# Fitting a minibinder to ribosomal protein uL1

How can a small protein grip a surface with so few large side chains to hold? This site on large ribosomal subunit protein uL1 from Tropheryma whipplei is a helical stretch and a neighbouring loop, rich in glycine and proline, where nonpolar patches lie beside exposed backbone and polar groups. Every structure and outcome here came from computation, not from an assay.

Target sequence: MTKRSKAYRSAVTSIASDKLYPVEDAIGLVKETAYAKIDSAFEVALKLGIDPRKTDQLVRGVVMLPHGTGKAVRVVVFATGPSAQAALDSGASEVGGSDLVARVADGYVDFDVAISTPELMAQVGQLGRVLGPRGLMPNPKTGTVTADVGKAVKDALGGRIEFKTDKHANIHFVIGKTSFSVESLSENLSVALDEINRARPQKHKGRYIKKMFFSSTFGPSVRVALA

Starting design: MLEKALDAFAEAYVEYVAEEEGITDEEKKEEIKRKFRENMEKLRKGKTPKEFLEFVKDLAEQFMDFYDPDVFVEVLELFEEEAEEQ

Structure prediction before any mutation:
Amino acid sequence: MTKRSKAYRSAVTSIASDKLYPVEDAIGLVKETAYAKIDSAFEVALKLGIDPRKTDQLVRGVVMLPHGTGKAVRVVVFATGPSAQAALDSGASEVGGSDLVARVADGYVDFDVAISTPELMAQVGQLGRVLGPRGLMPNPKTGTVTADVGKAVKDALGGRIEFKTDKHANIHFVIGKTSFSVESLSENLSVALDEINRARPQKHKGRYIKKMFFSSTFGPSVRVALA
Amino acid sequence: MLEKALDAFAEAYVEYVAEEEGITDEEKKEEIKRKFRENMEKLRKGKTPKEFLEFVKDLAEQFMDFYDPDVFVEVLELFEEEAEEQ
């Protein structure tokens, strides 16, 4: 961020320097001080008290946010018969068999997740050169090759986020958009923090979460009181 | 000879899927294998025998690249043996 707007400078003056804000107050302040005319991501940063050089202290996991992230997710499913109907009922954007395979082979890649039944991978497998470079190839390891496509669609739509420590012992993640209600952001945060706490290394001693910050993509950072 | 390679491919794939999905029911594994093999047979349509062999060899290479090289390397060797006999 190289230059700040008049709106940003005005927003920053409303934030008390070095003050710790309770969670709901901090959420409100970030929403109030978000400048952009677009609905910005609501971001959380945690500073952990781990040693990031030790592999047994690294923290990683996934969590399903109850209110989602606000990011529209387009899910396509390779399925036929009853599985195809189950995928549609669960919210898939498109479902098909060999016809969908042909469309993807011809360059249709305007989706975020692809799911397939195991038996259709005989046909879907040919898409590896198209989908592989984009990270869209269905895989049993990620739950995107499965007989239960309805569940897989719901999981893909349900606000899955990944968290992992960086080389500075920080975790960064999104809990929604600035347009989300304070209540929705608070609940998403609570669920994420619960999962991060469960991921605490067994051998770690001392204070686990040292600092927490909230920000919007284009707005100022707000330091949050740890309760 | 080709049928042996196709059967090995389906077996390797089903073993991989079952391991990753935690499937232990042998009847369920066999159903997946049978349906996968049926879908492979549909890929013959519109291809000469040589074109089909090249297509399924490429498919095995894709699975090797994206899933587990060790699981599918023997399968690829069987397809390469079949190609040499053509």

The starting minibinder met the target with three helices. All replacements were in the binder, and residues numbered above 100 belong to the target.

## Trial 1: p.Glu20Ile and p.Leu43Ile

This pair was predicted to bind far worse than the starting design. Glu20, in helix 1, had rested against the target's Pro140 and Lys141, while Leu43, in helix 2, only grazed Ala122 and Gln123. The variant could not be placed reliably. Losing an acid beside a lysine may have mattered, but neither replacement was tested alone.

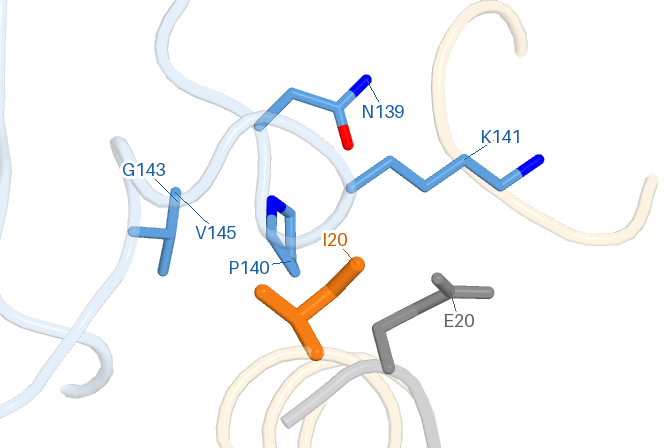
Binder p.Glu20Ile overlaid on the earlier pose near Pro140 and Lys141, with the old side chain gray, the new one orange and target residues blue. Dashes in these pictures mark polar contacts in a single prediction; the description keeps to bonds found in a majority of the models.

## Trial 2: p.Val17Phe, p.Glu20Asp and p.Phe36Glu

The modelled interaction got much weaker, leaving no trustworthy arrangement to inspect. Val17 had touched Pro118, and Phe36, in helix 2, had covered Glu119, Met121 and Ala122. Putting an acid on that largely nonpolar patch, beside the target's own glutamate, was a plausible cost, although Val17 also grew and Glu20 shortened.

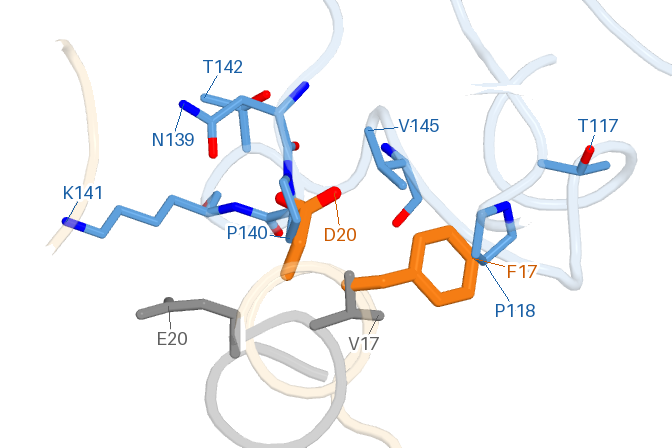
Binder p.Glu20Asp and p.Val17Phe overlaid on the earlier pose near Pro118, Pro140 and Lys141.

## Trial 3: p.Glu20Asp, p.Glu21Ser and p.Glu61Ile

The variant scored far below the starting design, and its position on the target was uncertain. Glu20 and Glu21 had reached Pro140, Lys141 and Thr146, whereas Glu61 had no lasting contact. Aspartate kept the charge at position 20, but the two shorter side chains may have fallen short of the loop.

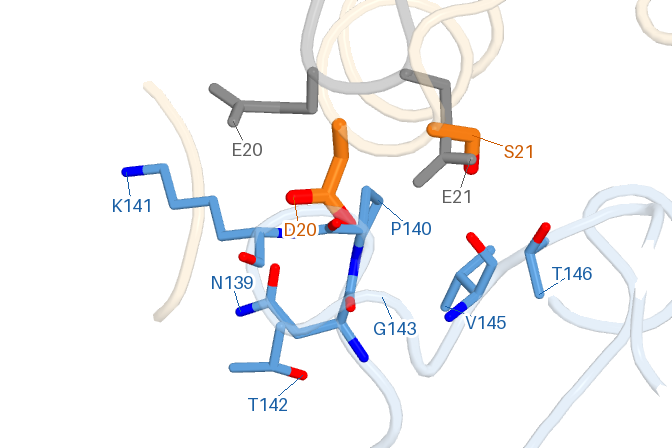
Binder p.Glu20Asp and p.Glu21Ser overlaid on the earlier pose near Pro140, Lys141 and Thr146.

## Trial 4: p.Tyr13Phe and p.Lys28Tyr

Together these were predicted to bind better, giving a new best design so far. In helix 1, Phe13 kept the packing on Pro118 and Met121 but gave up tyrosine's hydrogen bond to the Pro118 backbone, which suggested that the ring mattered more than the hydroxyl. Tyr28 brushed Ala147, where lysine had made no stable contact. Either could have helped, and the gain came despite the loss of Phe66's backbone bond to Asn139.

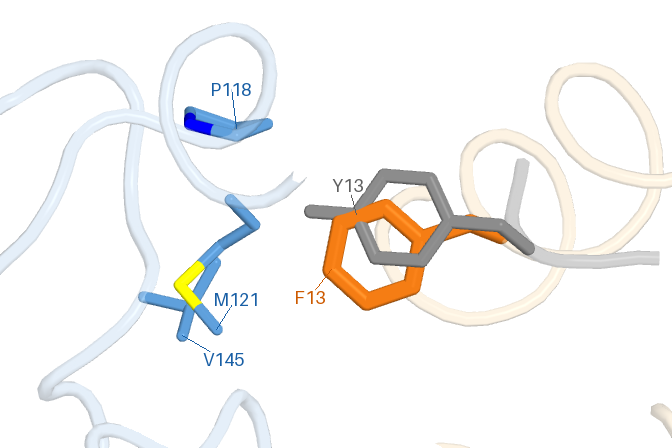
Binder p.Tyr13Phe beside Pro118, Met121 and Val145.

## Trial 5: p.Leu59Ile and p.Glu84Ala

Predicted binding was far weaker than for the trial 4 design. Leu59, in helix 3, had lain on Gly125; isoleucine kept that contact and added Gln126, while Gln62 shifted its packing from Arg129 to Gly128. Position 84 stayed clear of the target. These modest differences did not explain so large a drop.

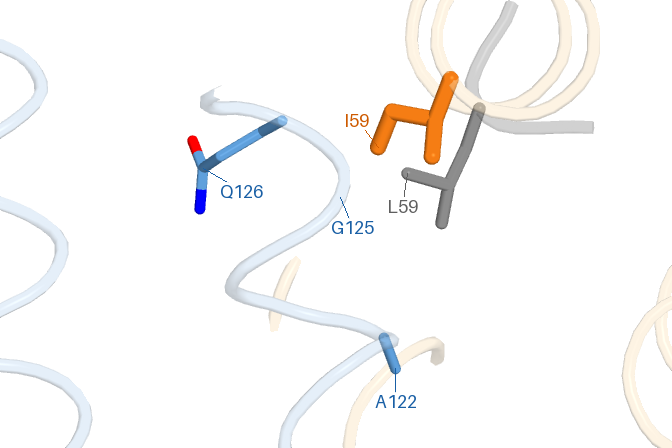
Binder p.Leu59Ile beside Ala122, Gly125 and Gln126.

## Trial 6: p.Glu21Gln, p.Phe55Gln and p.Gln62Thr

The modelled interaction got stronger, and all three were carried forward. Gln21 kept glutamate's hydrogen bond to Thr146 and added one to the Pro140 backbone; an amide can donate to a carbonyl, which a carboxylate cannot. Gln55, in helix 3, hydrogen-bonded to Gln126, where phenylalanine had only packed.

Thr62 gave up glutamine's bonds to the backbone of Gly128 and Arg129, and the Asp58 salt bridge to Arg129 disappeared. The new amide bonds may have outweighed those losses.

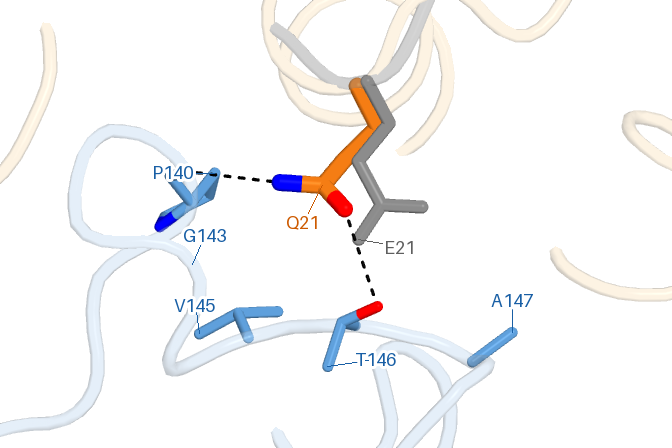
Binder p.Glu21Gln beside Pro140, Val145 and Thr146.

## Trial 7: p.Met1Ser, p.Lys33Arg and p.Phe66Tyr

This variant was expected to be a stronger binder and became the best design so far. Phe66, in helix 3, had lain across Gly128, Gly132 and Met137. Tyr66 packed only on Gly132, but its backbone regained the bond to Asn139, while Asn39 lost one to Gln123. Positions 1 and 33 made no persistent contact, so tyrosine was the likeliest contributor, though it was not isolated.

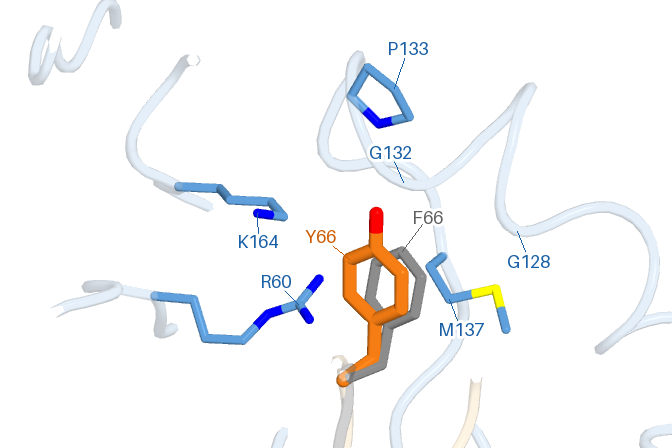
Binder p.Phe66Tyr near Gly128, Gly132 and Met137, with the old binder overlaid on the new pose.

## Trial 8: p.Phe13Tyr and p.Phe36Lys

The pair scored far below the trial 7 design, with no dependable placement on the target. Both phenylalanines had touched Met121. Tyrosine at position 13 had supported a defined interface in the starting design, so suspicion fell on Lys36, which traded a broad ring for a flexible, charged chain.

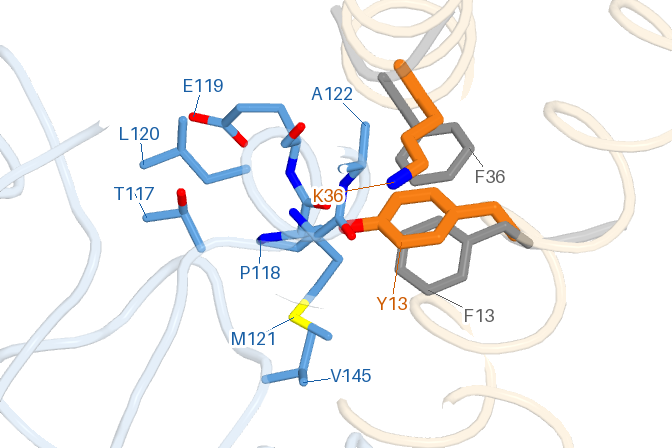
Binder p.Phe36Lys and p.Phe13Tyr overlaid on the earlier pose near Pro118, Glu119, Met121 and Ala122.

## Trial 9: p.Glu20Thr, p.Phe36Leu and p.Tyr66Val

These three were predicted to bind more weakly than the best design so far. Thr20 kept Pro140 but lost Lys141, and Leu36 kept Glu119 and Ala122 but lost Met121. Val66 left Gly132 and the Asn139 bond, making only glancing contacts. Each smaller side chain covered less target, which new contacts from Val17 and Gln21 apparently did not offset.

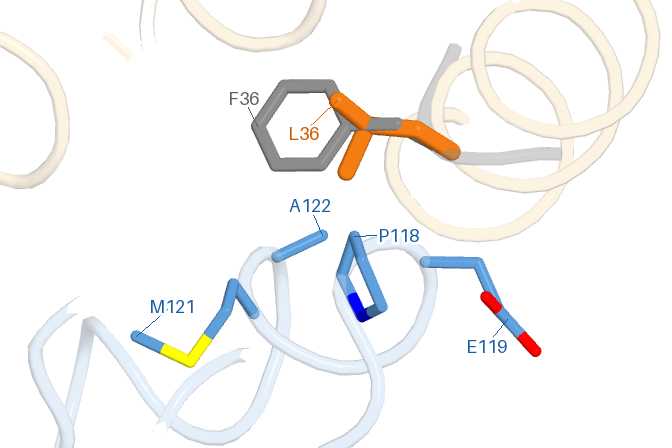
Binder p.Phe36Leu beside Glu119, Met121 and Ala122.

## Trial 10: p.Glu27Ala, p.Lys35Gly and p.Leu59Ile

Predicted binding was about unchanged, and the trial 7 design stayed in place. Position 27 remained away from the target, and Gly35 lost most of lysine's contact with Glu119. Ile59 kept Gly125 and exchanged Ala122 for Gln126. Isoleucine was therefore tolerated in this setting, a caution against blaming it alone for trial 5.

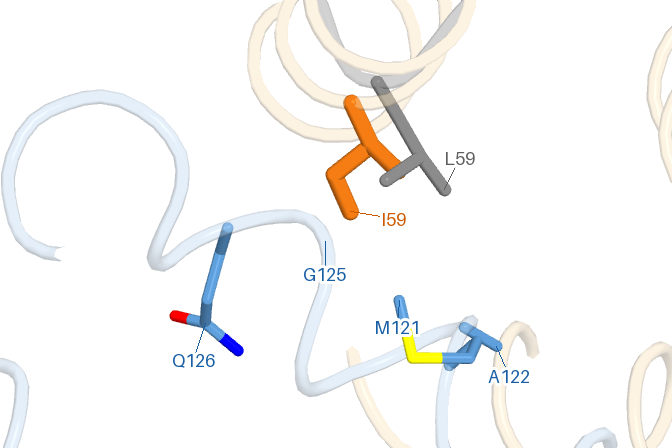
Binder p.Leu59Ile beside Met121, Ala122, Gly125 and Gln126.

## Trial 11: p.Phe13Ile, p.Glu20His and p.Tyr67Met

The modelled interaction became much weaker. Tyr67, in helix 3, had hydrogen-bonded to the Pro138 backbone and packed along Pro138, Asn139 and Pro140. Neither Met67 nor Ile13 held a consistent contact, and Phe36 slipped off Glu119 and Met121. His20 retained glutamate's partners and Tyr66 took over much of Tyr67's role, so the loss of two rings seemed the likelier cause.

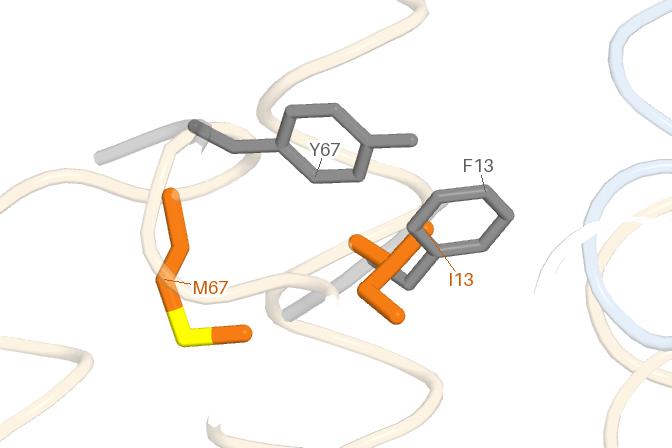
Binder p.Tyr67Met and p.Phe13Ile, with the old binder overlaid on the new pose and no target residue near enough to draw.

## Trial 12: p.Phe13Val, p.Gln55Glu and p.Tyr66Trp

This combination was predicted to bind far worse. Val13 lost Pro118 and Met121, and Glu55 lost Gln126. Trp66 moved from Gly132 onto Met121, Asn139, Pro140 and Val145, while Tyr67 lost its bond to Pro138 and its packing on Asn139 and Pro140. The bulky indole may have displaced its neighbour, or filled space opened by the smaller Val13.

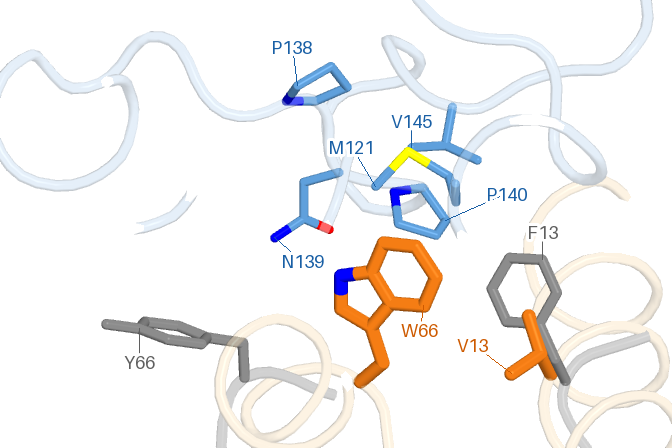
Binder p.Tyr66Trp and p.Phe13Val near Met121, Pro140 and Val145, with the old binder overlaid on the new pose.

## Trial 13: p.Val17Phe, p.Phe63Tyr and p.Tyr66Leu

The variant scored below the best design so far. Phe17 extended beyond Pro118 to Pro140, Val145 and Thr146, and Tyr63 added a bond to the Met121 backbone. However, Leu66 traded Gly132 and the Asn139 bond for Met137, Gln21 lost its bond to Thr146, and Gln55 stopped packing on Gln126. The added contacts apparently did not make up for these.

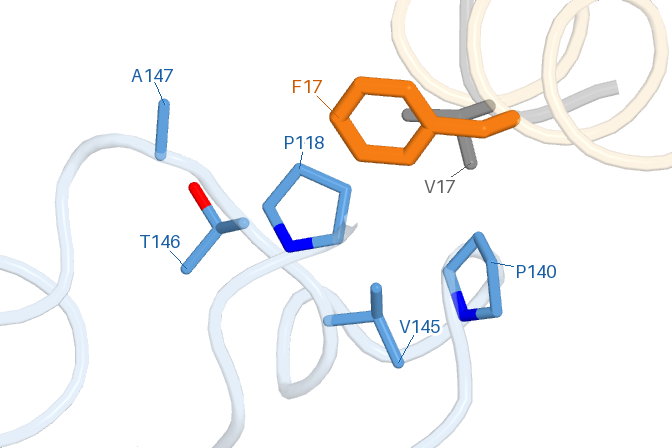
Binder p.Val17Phe beside Pro118, Pro140, Val145 and Thr146.

## Trial 14: p.Tyr16Phe, p.Ile32Val and p.Leu59Tyr

A much weaker binder was expected from this set. Phe16 kept Pro140 and added Lys141, and Val32 still touched Pro118. Tyr59 retained leucine's contacts and hydrogen-bonded to Gln126, but Gln55 lost that residue entirely and Gln21 lost its Thr146 bond. The large ring may have crowded out Gln55, although the contacts hardly accounted for the size of the drop.

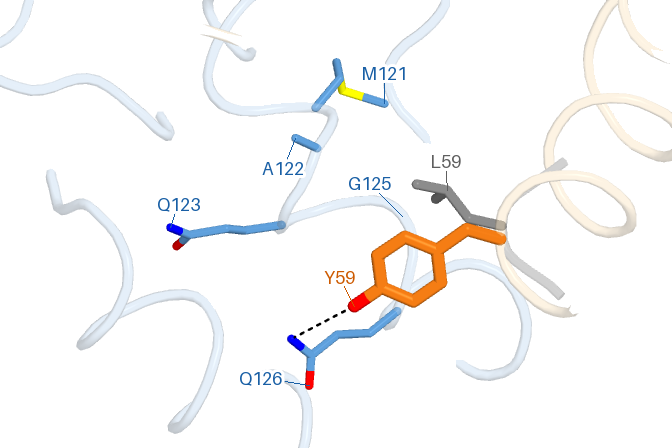
Binder p.Leu59Tyr beside Ala122, Gly125 and Gln126.

## Trial 15: p.Tyr28Val and p.Tyr66Thr

With these two, predicted binding weakened. Val28 lost tyrosine's light touch on Ala147, and Thr66 packed on Met137 instead of Gly132, without the Asn139 bond. As with valine and leucine at position 66, this suggested that a flat ring suited the exposed glycine, though each of those trials included other replacements.

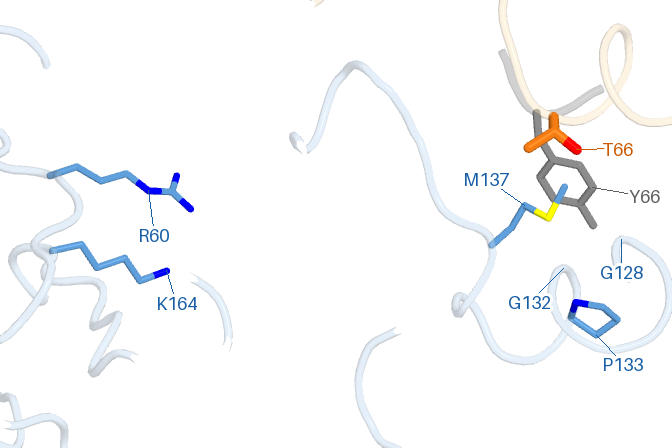
Binder p.Tyr66Thr near Gly128, Gly132 and Met137.

## Trial 16: p.Lys4Glu and p.Met40Leu

The pair scored level with the best design so far and was not carried forward. Position 4 lay outside the interface. Leu40, in helix 2, settled on Ala122, which methionine had only skimmed, and Tyr66 gained Met137. This extra nonpolar contact brought no evident benefit.

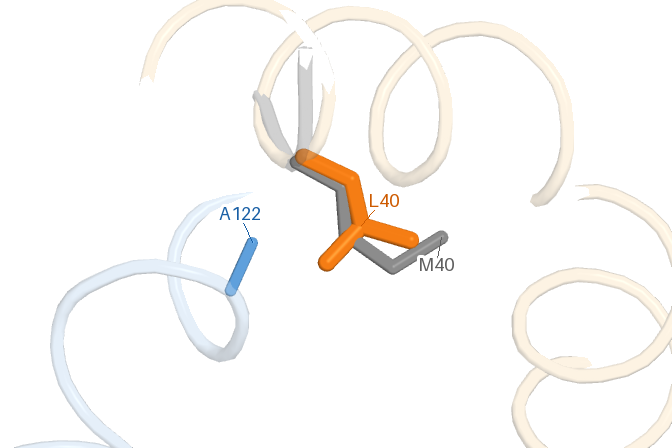
Binder p.Met40Leu beside Ala122.

## Trial 17: p.Lys35Val and p.Met40Gln

This variant was predicted to bind worse. Val35 still packed on Glu119, and Gln40 grazed Ala122 as methionine had, so the contacts offered little explanation. Lost charge alone seemed insufficient, since glycine at position 35 had been tolerated. Valine's branching within a helix, or a polar amide beside alanine, may have contributed.

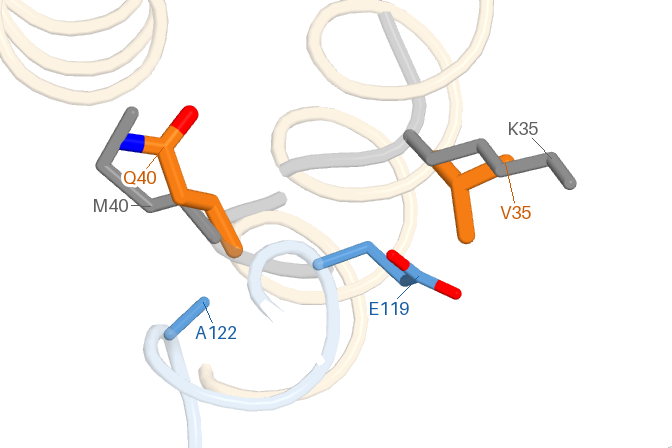
Binder p.Lys35Val and p.Met40Gln beside Glu119 and Ala122.

## Trial 18: p.Phe13Gln, p.Val17Ile and p.Phe36Leu

The modelled interaction was far weaker, and no convincing complex emerged. The three original residues had together covered Pro118, Glu119, Met121 and Ala122. Leu36 had still allowed a defined complex in trial 9, so polar Gln13, or the removal of both rings at once, was the more probable cause.

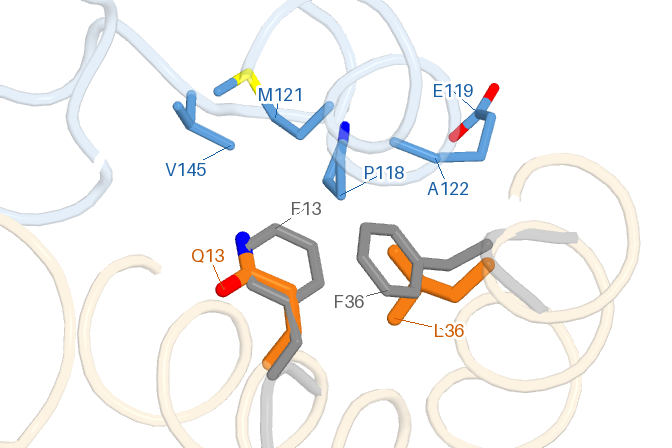
Binder p.Phe36Leu and p.Phe13Gln overlaid on the earlier pose near Pro118, Met121 and Ala122.

## The final design and what the target favored

The trial 7 design was the best overall, with a confidently modelled interface and far tighter predicted binding than the start. It carried p.Met1Ser, p.Tyr13Phe, p.Glu21Gln, p.Lys28Tyr, p.Lys33Arg, p.Phe55Gln, p.Gln62Thr and p.Phe66Tyr.

Final design: SLEKALDAFAEAFVEYVAEEQGITDEEYKEEIRRKFRENMEKLRKGKTPKEFLEQVKDLAETFMDYYDPDVFVEVLELFEEEAEEQ

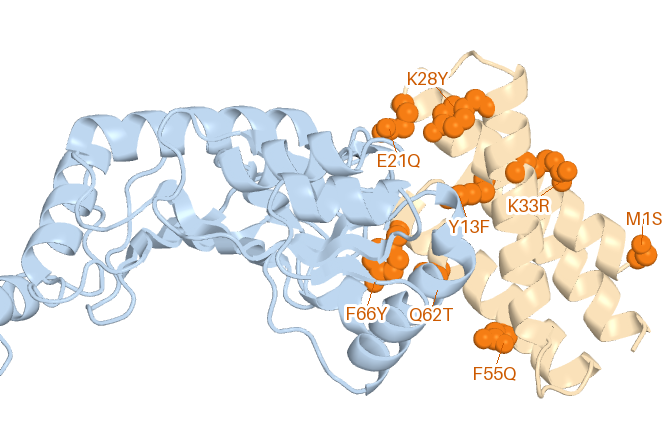
The final complex, with the target pale blue, the binder pale orange and side chains that differ from the start as orange spheres.

Replacements always came in groups, so preferences at single positions remained inferences. The predictions favored an aromatic core of binder Phe13, Phe36 and Phe63 around the target's Met121, with Val17 and Ile32 on Pro118 and leucine, or in one setting isoleucine, at position 59 over Gly125. They also favored Tyr66 against Gly132 and Tyr67 along Pro138 to Pro140.

Around that core, they favored long polar side chains: Glu20 beside Lys141, Gln21 bonding to Thr146 and the Pro140 backbone, and Gln55 bonding to Gln126. The choices to avoid, on these predictions, were charge at position 36, loss of the ring at 13, 36, 66 or 67, shorter side chains at 20, and extra bulk at 59 or 66 that might displace a neighbour's hydrogen bond.